User: How can a nanobody grip a surface where greasy side chains and exposed backbone lie among charges of both signs? The target is the addiction module toxin RelE from Acetobacteraceae.

Target sequence: MTDISGSSDDEQKVYKVEFDDEALEEWDALDGSIRKQFLKKLQKLKHNPYSPGNALTGGLAGYYKIKLRDVGYRLVYSIEEDRIVIFVLAVGRREDSEVYAEAMSRQK

Starting nanobody: QVQLQESGGGLVQPGGSLRLSCAASGTTLGDSGNGWYRQAPGKERELVASIKSDGSTKYAESVEGRFTISRDNVKNTLYLQMNSLKPEDTAMYYCRDLLYSSWGQGTQVTVSS

In silico complex, binder last:
Amino acid sequence: MTDISGSSDDEQKVYKVEFDDEALEEWDALDGSIRKQFLKKLQKLKHNPYSPGNALTGGLAGYYKIKLRDVGYRLVYSIEEDRIVIFVLAVGRREDSEVYAEAMSRQK
Amino acid sequence: QVQLQESGGGLVQPGGSLRLSCAASGTTLGDSGNGWYRQAPGKERELVASIKSDGSTKYAESVEGRFTISRDNVKNTLYLQMNSLKPEDTAMYYCRDLLYSSWGQGTQVTVSS
Repeated sequence: MTDISGSSDDEQKVYKVEFDDEALEEWDALDGSIRKQFLKKLQKLKHNPYSPGNALTGGLAGYYKIKLRDVGYRLVYSIEEDRIVIFVLAVGRREDSEVYAEAMSRQK
Repeated sequence: QVQLQESGGGLVQPGGSLRLSCAASGTTLGDSGNGWYRQAPGKERELVASIKSDGSTKYAESVEGRFTISRDNVKNTLYLQMNSLKPEDTAMYYCRDLLYSSWGQGTQVTVSS
């Protein structure tokens, strides 16, 4: 019986975070308190970025989101498994619908 | 808590060279992207050079060919090698960790004839 890790001494992947160029501008423009909230969530995701509760559907199927409900912000990311990277596609306010529209336009 | 400490600035003649260093703690620089920015008096802070987690680099047009950004992941230190310095390179230079959007205190570079 093979184990689910592929071996018992597999090293756990720790994902790096990279930004789409336009997403970086959005990240830099965030208020510091909002960025800090996203950072807490990203630090947890670096150990397992595949979160079913955050998966997107429809035109963004295969992508994921981070929600900051209290402040109305969203971050959309993809997982580049070949490079072990969380790739941030867009960051923005939910009310504008702009964050998902921008993520759609930046898909690969 | 993230701390970034720049060093290596100073007064240099046109055509000279300087190497800036940025020692980081509270973050691992190679986990995301890092950059050097500068701000001249009365001007807005501008990107000078950036380096991604995979080591790829990007430069402002005004410094390309003269400046080289690098990162030592063992020492957790970011560098900016500045060659062929010009008076217009005079500015306060800041190190930045992009993930934390964190800045150092800056190190002054003054290029005067």

Reply: It has to cover the nonpolar groups while finding partners for the polar ones it buries. Every structure and outcome here is a computed prediction, not a measurement, and real binding may differ. Numbering is sequential along each chain, not an antibody scheme. Mutations are always in the binder, and each mutant is compared with the parent, the best design so far.

User: What about asparagine in place of Ser53 and arginine in place of Lys58, in CDR2?

Reply: The pair is predicted to be very damaging. In the parent, Ser53 hydrogen-bonds to RelE's Glu18, and Lys58 forms a salt bridge with its Asp21. The mutant cannot be placed reliably, so contacts offer no explanation.

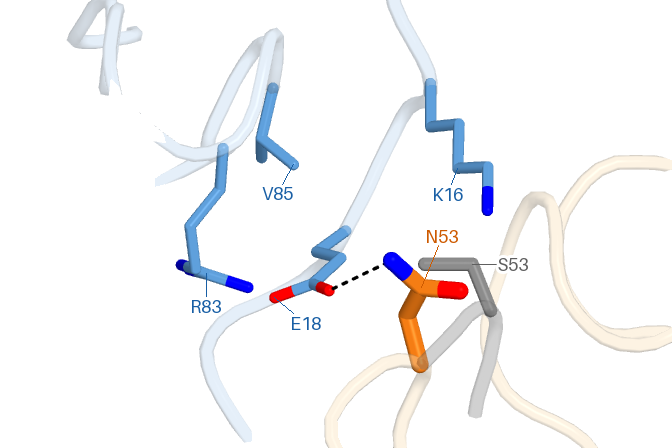
Asparagine in place of Ser53, with the old side chain gray, the new orange, and RelE residues, including Lys16 and Glu18, blue. Each close-up shows one of several predicted models, with close polar atoms joined by dashes; the discussion ignores those that don't recur across predictions.

User: And valine in place of Leu98 with glutamine in place of Ser101, in CDR3?

Reply: This mutant is inferior by the score. Valine keeps leucine's contacts with RelE's Leu24 and Trp27 and adds Phe19. Where serine rests against RelE's Arg35, glutamine adds hydrogen bonds to it and to the Asp28 backbone. These gains leave the decline unexplained.

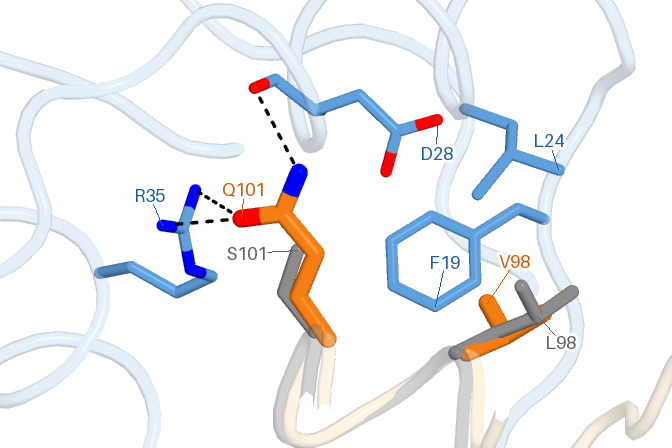
Valine in place of Leu98 and glutamine in place of Ser101, near RelE's Leu24 and Arg35.

User: Methionine in place of Asp31 and phenylalanine in place of Ser32, in CDR1, plus arginine in place of Asp54?

Reply: They are predicted to be severely damaging, and the binding position becomes uncertain. The parent's aspartates pair with RelE's Lys46 and Arg83, so losing complementary charges may contribute.

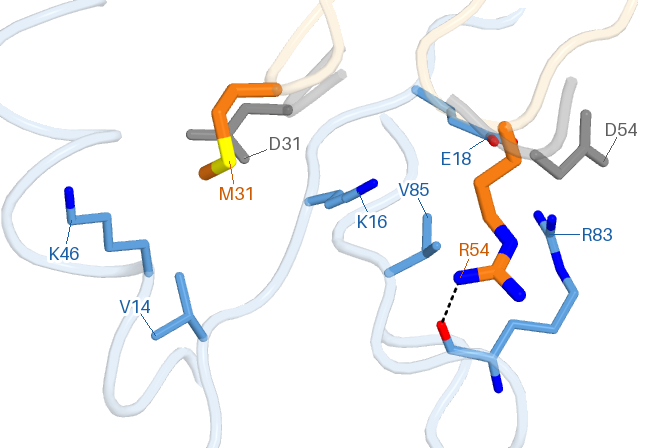
Arginine in place of Asp54 and methionine in place of Asp31, with RelE's Lys46 and Arg83.

User: Glutamine in place of Ser53, histidine in place of Arg96 and glutamine in place of Ser101?

Reply: The result is far inferior by the score, with no dependable placement. Histidine, shorter and mostly neutral, probably cannot maintain Arg96's salt bridge to RelE's Asp28, though any of the mutations could matter.

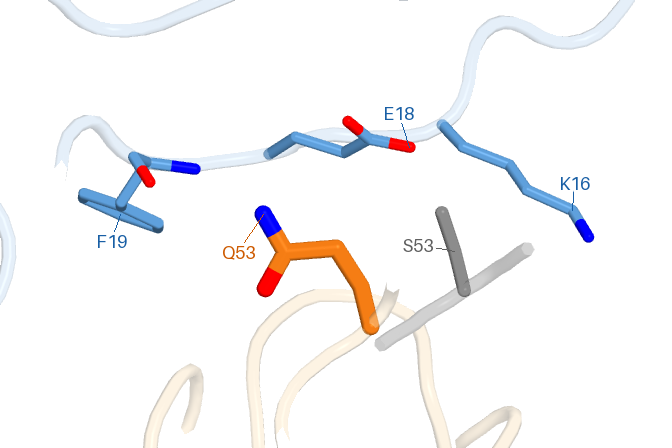
Glutamine in place of Ser53, with RelE's Lys16, Glu18 and Phe19.

User: Aspartate in place of Gly30, threonine in place of Ser32 and valine in place of Leu98?

Reply: Together they are predicted to be damaging. Aspartate adds a salt bridge to RelE's Lys16, threonine turns a glancing contact with its Val17 into a hydrogen bond, and valine reaches its Phe19. The contacts do not account for the loss.

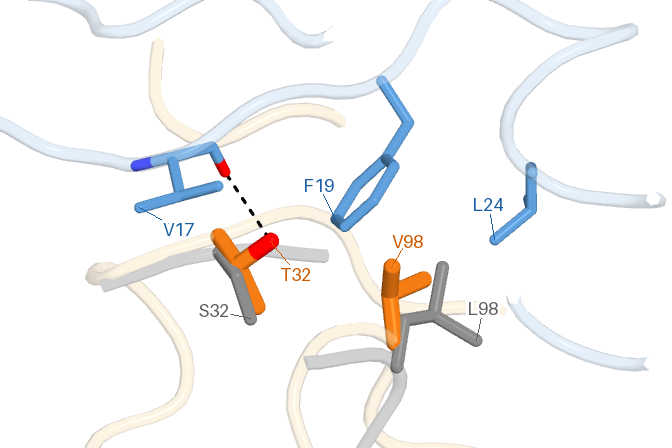
Valine in place of Leu98 and threonine in place of Ser32, with RelE's Val17, Phe19 and Leu24.

User: What of glutamine in place of Asp31 and isoleucine in place of both Leu98 and Leu99?

Reply: By the score, that is far inferior. The salt bridge to RelE's Lys46 becomes a hydrogen bond. Both isoleucines lose the backbone hydrogen bonds to RelE's Trp27, and Ile99 keeps its contact with the target's Leu39 but loses Val17 and Phe19. Branching next to the backbone may suit this loop poorly.

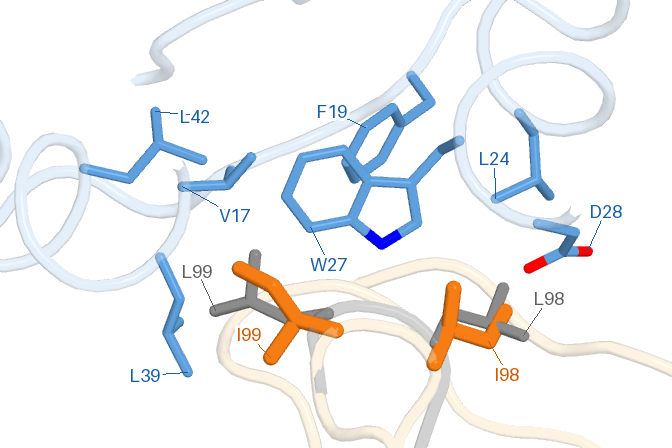
Isoleucine in place of Leu98 and Leu99, with RelE's Phe19, Trp27 and Leu39.

User: Isoleucine in place of Leu99 with glycine in place of Tyr100?

Reply: This is predicted to be highly damaging, and no trustworthy complex emerges. Glycine removes the side chain that lies against RelE's Leu39 and hydrogen-bonds to its Gln43, perhaps compounding a poor fit by isoleucine.

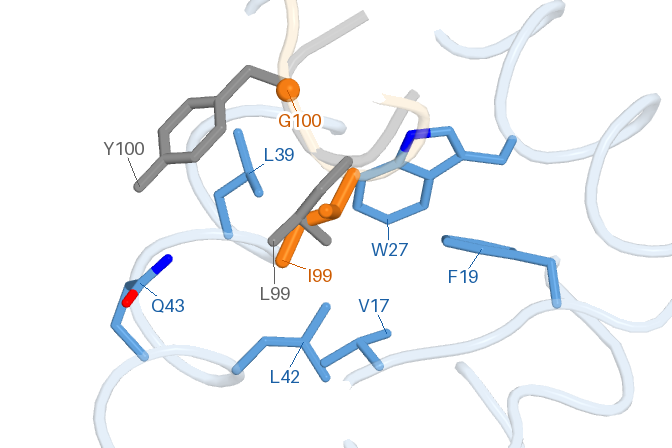
Isoleucine in place of Leu99 and glycine in place of Tyr100, with RelE's Leu39 and Gln43.

User: Aspartate in place of Thr28, serine in place of Gly30 and alanine in place of Gly33?

Reply: This CDR1 mutant is inferior by the score. Positions 28 and 33 contribute little contact before or after, while position 30 loses its backbone hydrogen bond to RelE's Lys16. Binder Tyr37 and Lys52 gain polar contacts, but Leu99 loses RelE's Phe19 and Trp27, which may outweigh them.

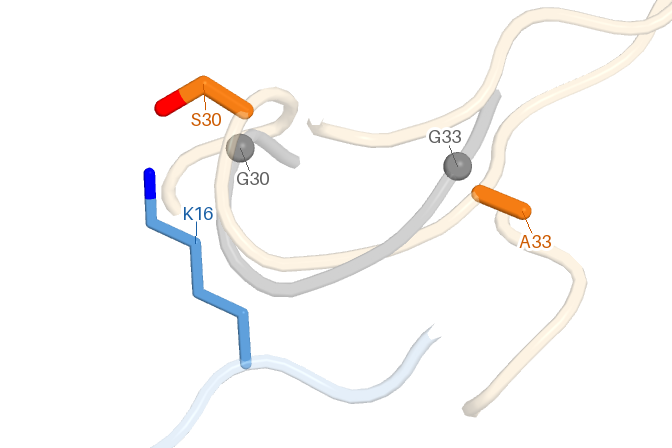
Serine in place of Gly30 and alanine in place of Gly33, with RelE's Lys16.

User: Arginine in place of Asp31, valine in place of Ser32 and phenylalanine in place of Leu98?

Reply: The combination is predicted to be very damaging. Arginine might repel RelE's Lys46, which aspartate attracts, but the modelled complex is too uncertain to tell.

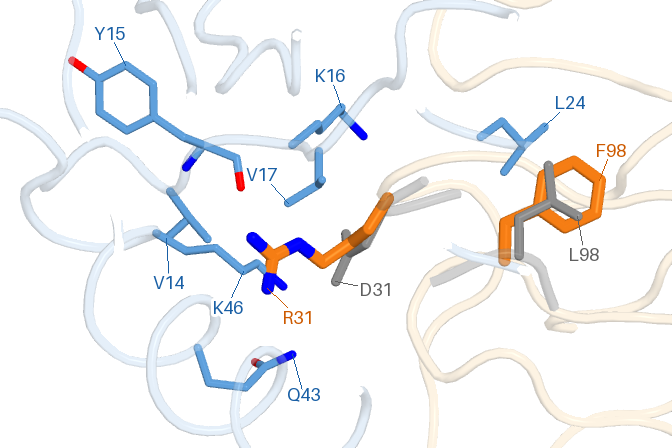
Phenylalanine in place of Leu98 and arginine in place of Asp31, overlaid on the parent's pose by RelE's Leu24 and Lys46.

User: How about arginine in place of Ser53 and phenylalanine in place of Tyr100?

Reply: That mutant is far inferior by the score and lacks a reliable pose. The hydroxyls that bond to RelE's Glu18 and Gln43 disappear, and arginine may be too bulky for serine's niche.

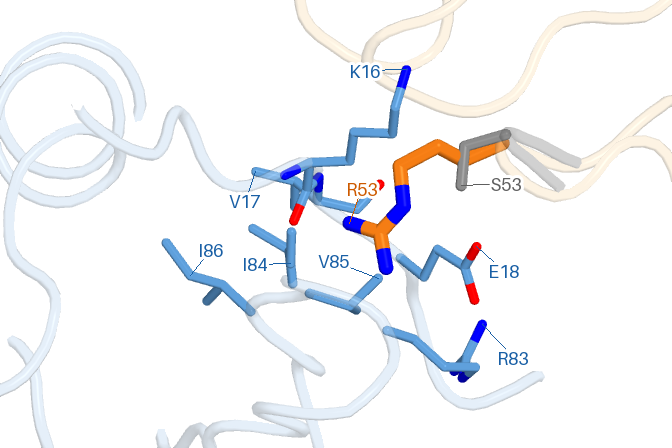
Arginine in place of Ser53, overlaid on the parent's pose by RelE's Lys16, Glu18 and Arg83.

User: Glycine in place of Asp31 and arginine in place of Tyr100?

Reply: These are predicted to be strongly damaging, leaving the docking unresolved. Losing both the charge facing RelE's Lys46 and the ring covering its Leu39 is a plausible cause.

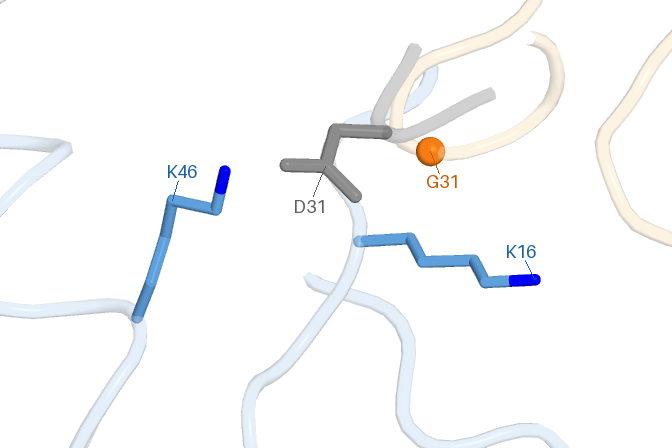
Glycine in place of Asp31, with RelE's Lys16 and Lys46.

User: Threonine in place of Ser32 and valine in place of Leu98, now keeping Gly30?

Reply: It is far inferior by the score. The new contacts with RelE's Val17 and Phe19 recur, but position 98 loses its backbone hydrogen bond to RelE's Trp27. The earlier version with Asp30 suffers less, perhaps thanks to that residue's salt bridge.

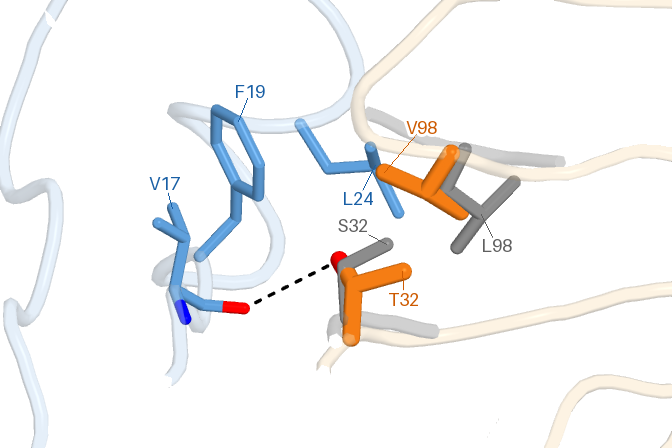
Valine in place of Leu98 and threonine in place of Ser32, beside RelE's Val17, Phe19 and Leu24.

User: Glutamine in place of Asp31, phenylalanine in place of Tyr100 and glutamate in place of Ser101?

Reply: This set is predicted to be damaging. Glutamate gains a salt bridge to RelE's Arg35, but positions 31 and 100 now merely graze the target, and both backbone hydrogen bonds to its Trp27 vanish. The new charge pair apparently cannot compensate.

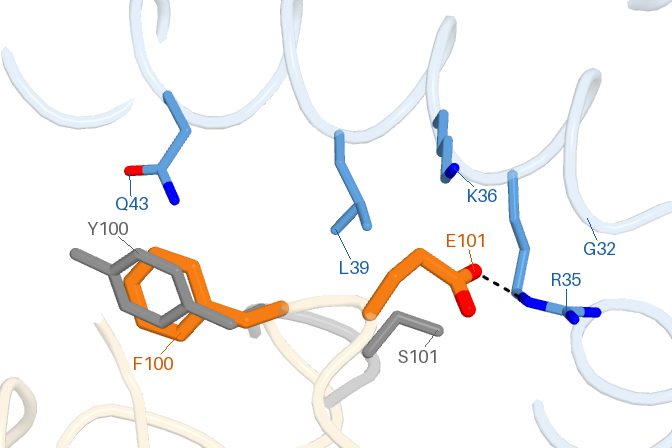
Glutamate in place of Ser101 and phenylalanine in place of Tyr100, near RelE's Arg35 and Leu39, with the parent overlaid on the new pose.

User: Proline in place of Leu99 and asparagine in place of Tyr100?

Reply: By the score the mutant is far inferior, and its placement is doubtful. Both original side chains cover RelE's Leu39. The replacements probably sacrifice that hydrophobic packing, and proline also constrains the backbone.

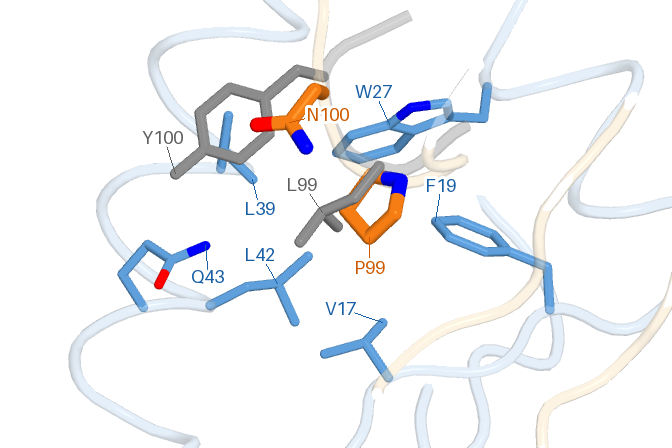
Proline in place of Leu99 and asparagine in place of Tyr100, with RelE's Trp27 and Leu39.

User: Threonine in place of Asp54 and tyrosine in place of Leu98?

Reply: The pair is predicted to be advantageous, and this mutant becomes the parent. Asp54 pairs with RelE's Arg83 but sits near its negative Glu18. Neutral threonine hydrogen-bonds to that glutamate and still touches the arginine, while tyrosine preserves leucine's contacts with RelE's Leu24 and Trp27. Reduced repulsion may help, but neither mutation is isolated.

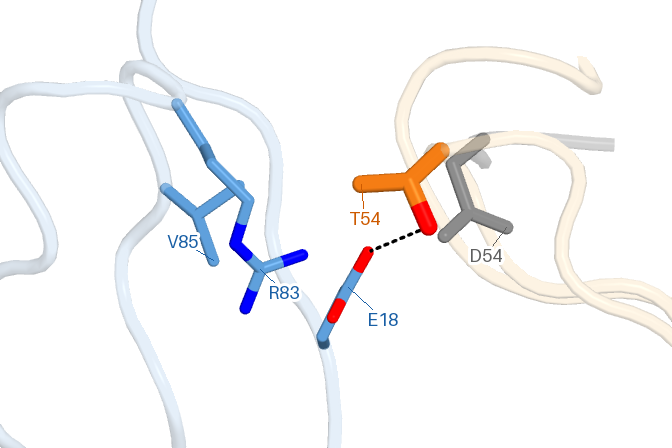
Threonine in place of Asp54, with RelE's Glu18, Arg83 and Val85.

User: Arginine in place of Gly30, valine in place of Ser32 and phenylalanine in place of Tyr98?

Reply: Against the new parent, this is far inferior by the score. Gly30's backbone bonds to RelE's Lys16, so arginine could bring like charges together, although there is no reliable structure to confirm it.

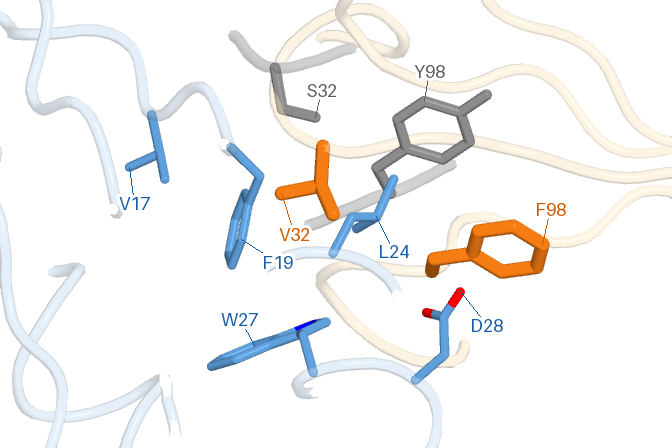
Phenylalanine in place of Tyr98 and valine in place of Ser32, with RelE's Val17, Leu24 and Trp27.

User: Serine in place of Gly33, aspartate in place of Thr54 and alanine in place of Ser101?

Reply: This mutant is superior by the score and takes over as parent. Ser33 adds a hydrogen bond to RelE's Glu18, and neighboring Ser32 gains one to the target's Val17 backbone. Asp54 trades threonine's bonds to Glu18 for the original salt bridge. Alanine still touches RelE's Arg35 but drops the parent's hydrogen bond to its Asp28. Closer pairing of CDR1 with the target strand may outweigh the losses.

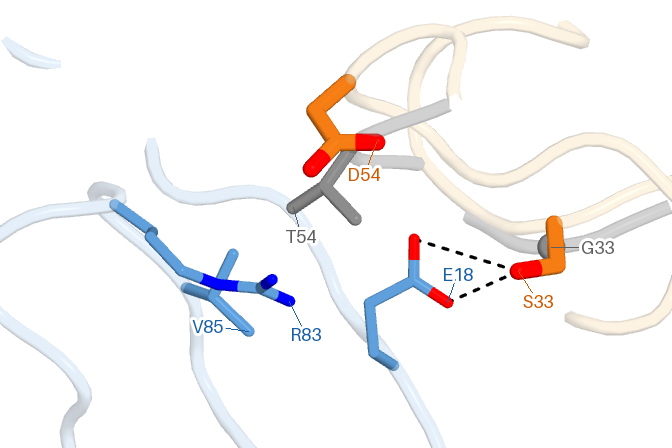
Aspartate in place of Thr54 and serine in place of Gly33, with RelE's Glu18 and Arg83.

User: Proline in place of Asp31 and glutamine in place of Ala101?

Reply: They are predicted to be very damaging. Glutamine gains a hydrogen bond to RelE's Asp28, but position 31 loses its salt bridges to the target's Lys16 and Lys46 and its backbone pairing with Val17. The binder shifts, and Ser32 and Ser33 lose their hydrogen bonds. Proline, rigid and lacking an amide hydrogen, plausibly disrupts the pairing.

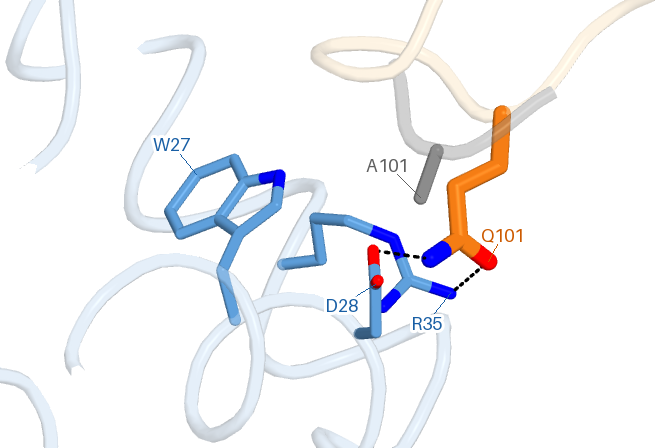
Glutamine in place of Ala101, with RelE's Trp27, Asp28 and Arg35.

User: Glutamine in place of Asp31 and serine in place of Lys52?

Reply: This pair is predicted to be advantageous, and both are kept. Glutamine gives up aspartate's salt bridges but retains backbone pairing with RelE's Val17 and hydrogen-bonds to its Lys46. Serine sacrifices lysine's packing against RelE's Glu18 but removes a positive charge near its Arg83, and binder Ser33 gains a backbone hydrogen bond to that glutamate. Less repulsion may explain the gain, though the mutations cannot be separated.

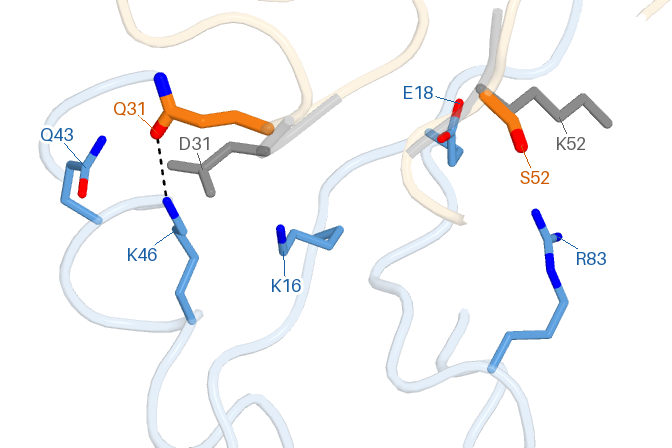
Glutamine in place of Asp31 and serine in place of Lys52, with RelE's Glu18, Lys46 and Arg83.

User: Which design is best overall?

Reply: That latest mutant, which is far superior to the start by the score and has a confidently predicted interface. Its new residues are Gln31, Ser33, Ser52, Tyr98 and Ala101.

Final sequence: QVQLQESGGGLVQPGGSLRLSCAASGTTLGQSSNGWYRQAPGKERELVASISSDGSTKYAESVEGRFTISRDNVKNTLYLQMNSLKPEDTAMYYCRDYLYASWGQGTQVTVSS

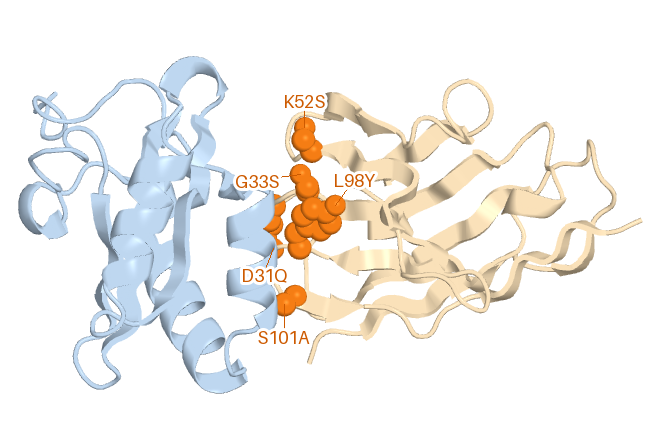
The final complex, with RelE pale blue, the nanobody pale orange, and side chains that differ from the start as orange spheres.

User: So what does this target want from a binder?

Reply: Along RelE's strand at Val17 and Glu18, the predictions favor a backbone able to pair at binder position 31 and small hydrogen-bonding side chains at 32, 33 and 53. Near RelE's Arg83, they favor a small neutral residue at 52 and accept aspartate or threonine at 54.

In CDR3, they favor Arg96 opposite RelE's Asp28, Tyr98 against its Leu24, Leu99 on its hydrophobic Val17, Phe19 and Leu39, Tyr100 alongside, and a small residue at 101 by its Arg35. The backbone at 98 and 99 is best kept bonded to RelE's Trp27.

They disfavor proline at 31 or 99, larger residues at 53, valine or isoleucine at 98, isoleucine at 99, and replacing Tyr100. These preferences are inferred from combined mutations, and several mutants show that extra contacts alone need not improve a design.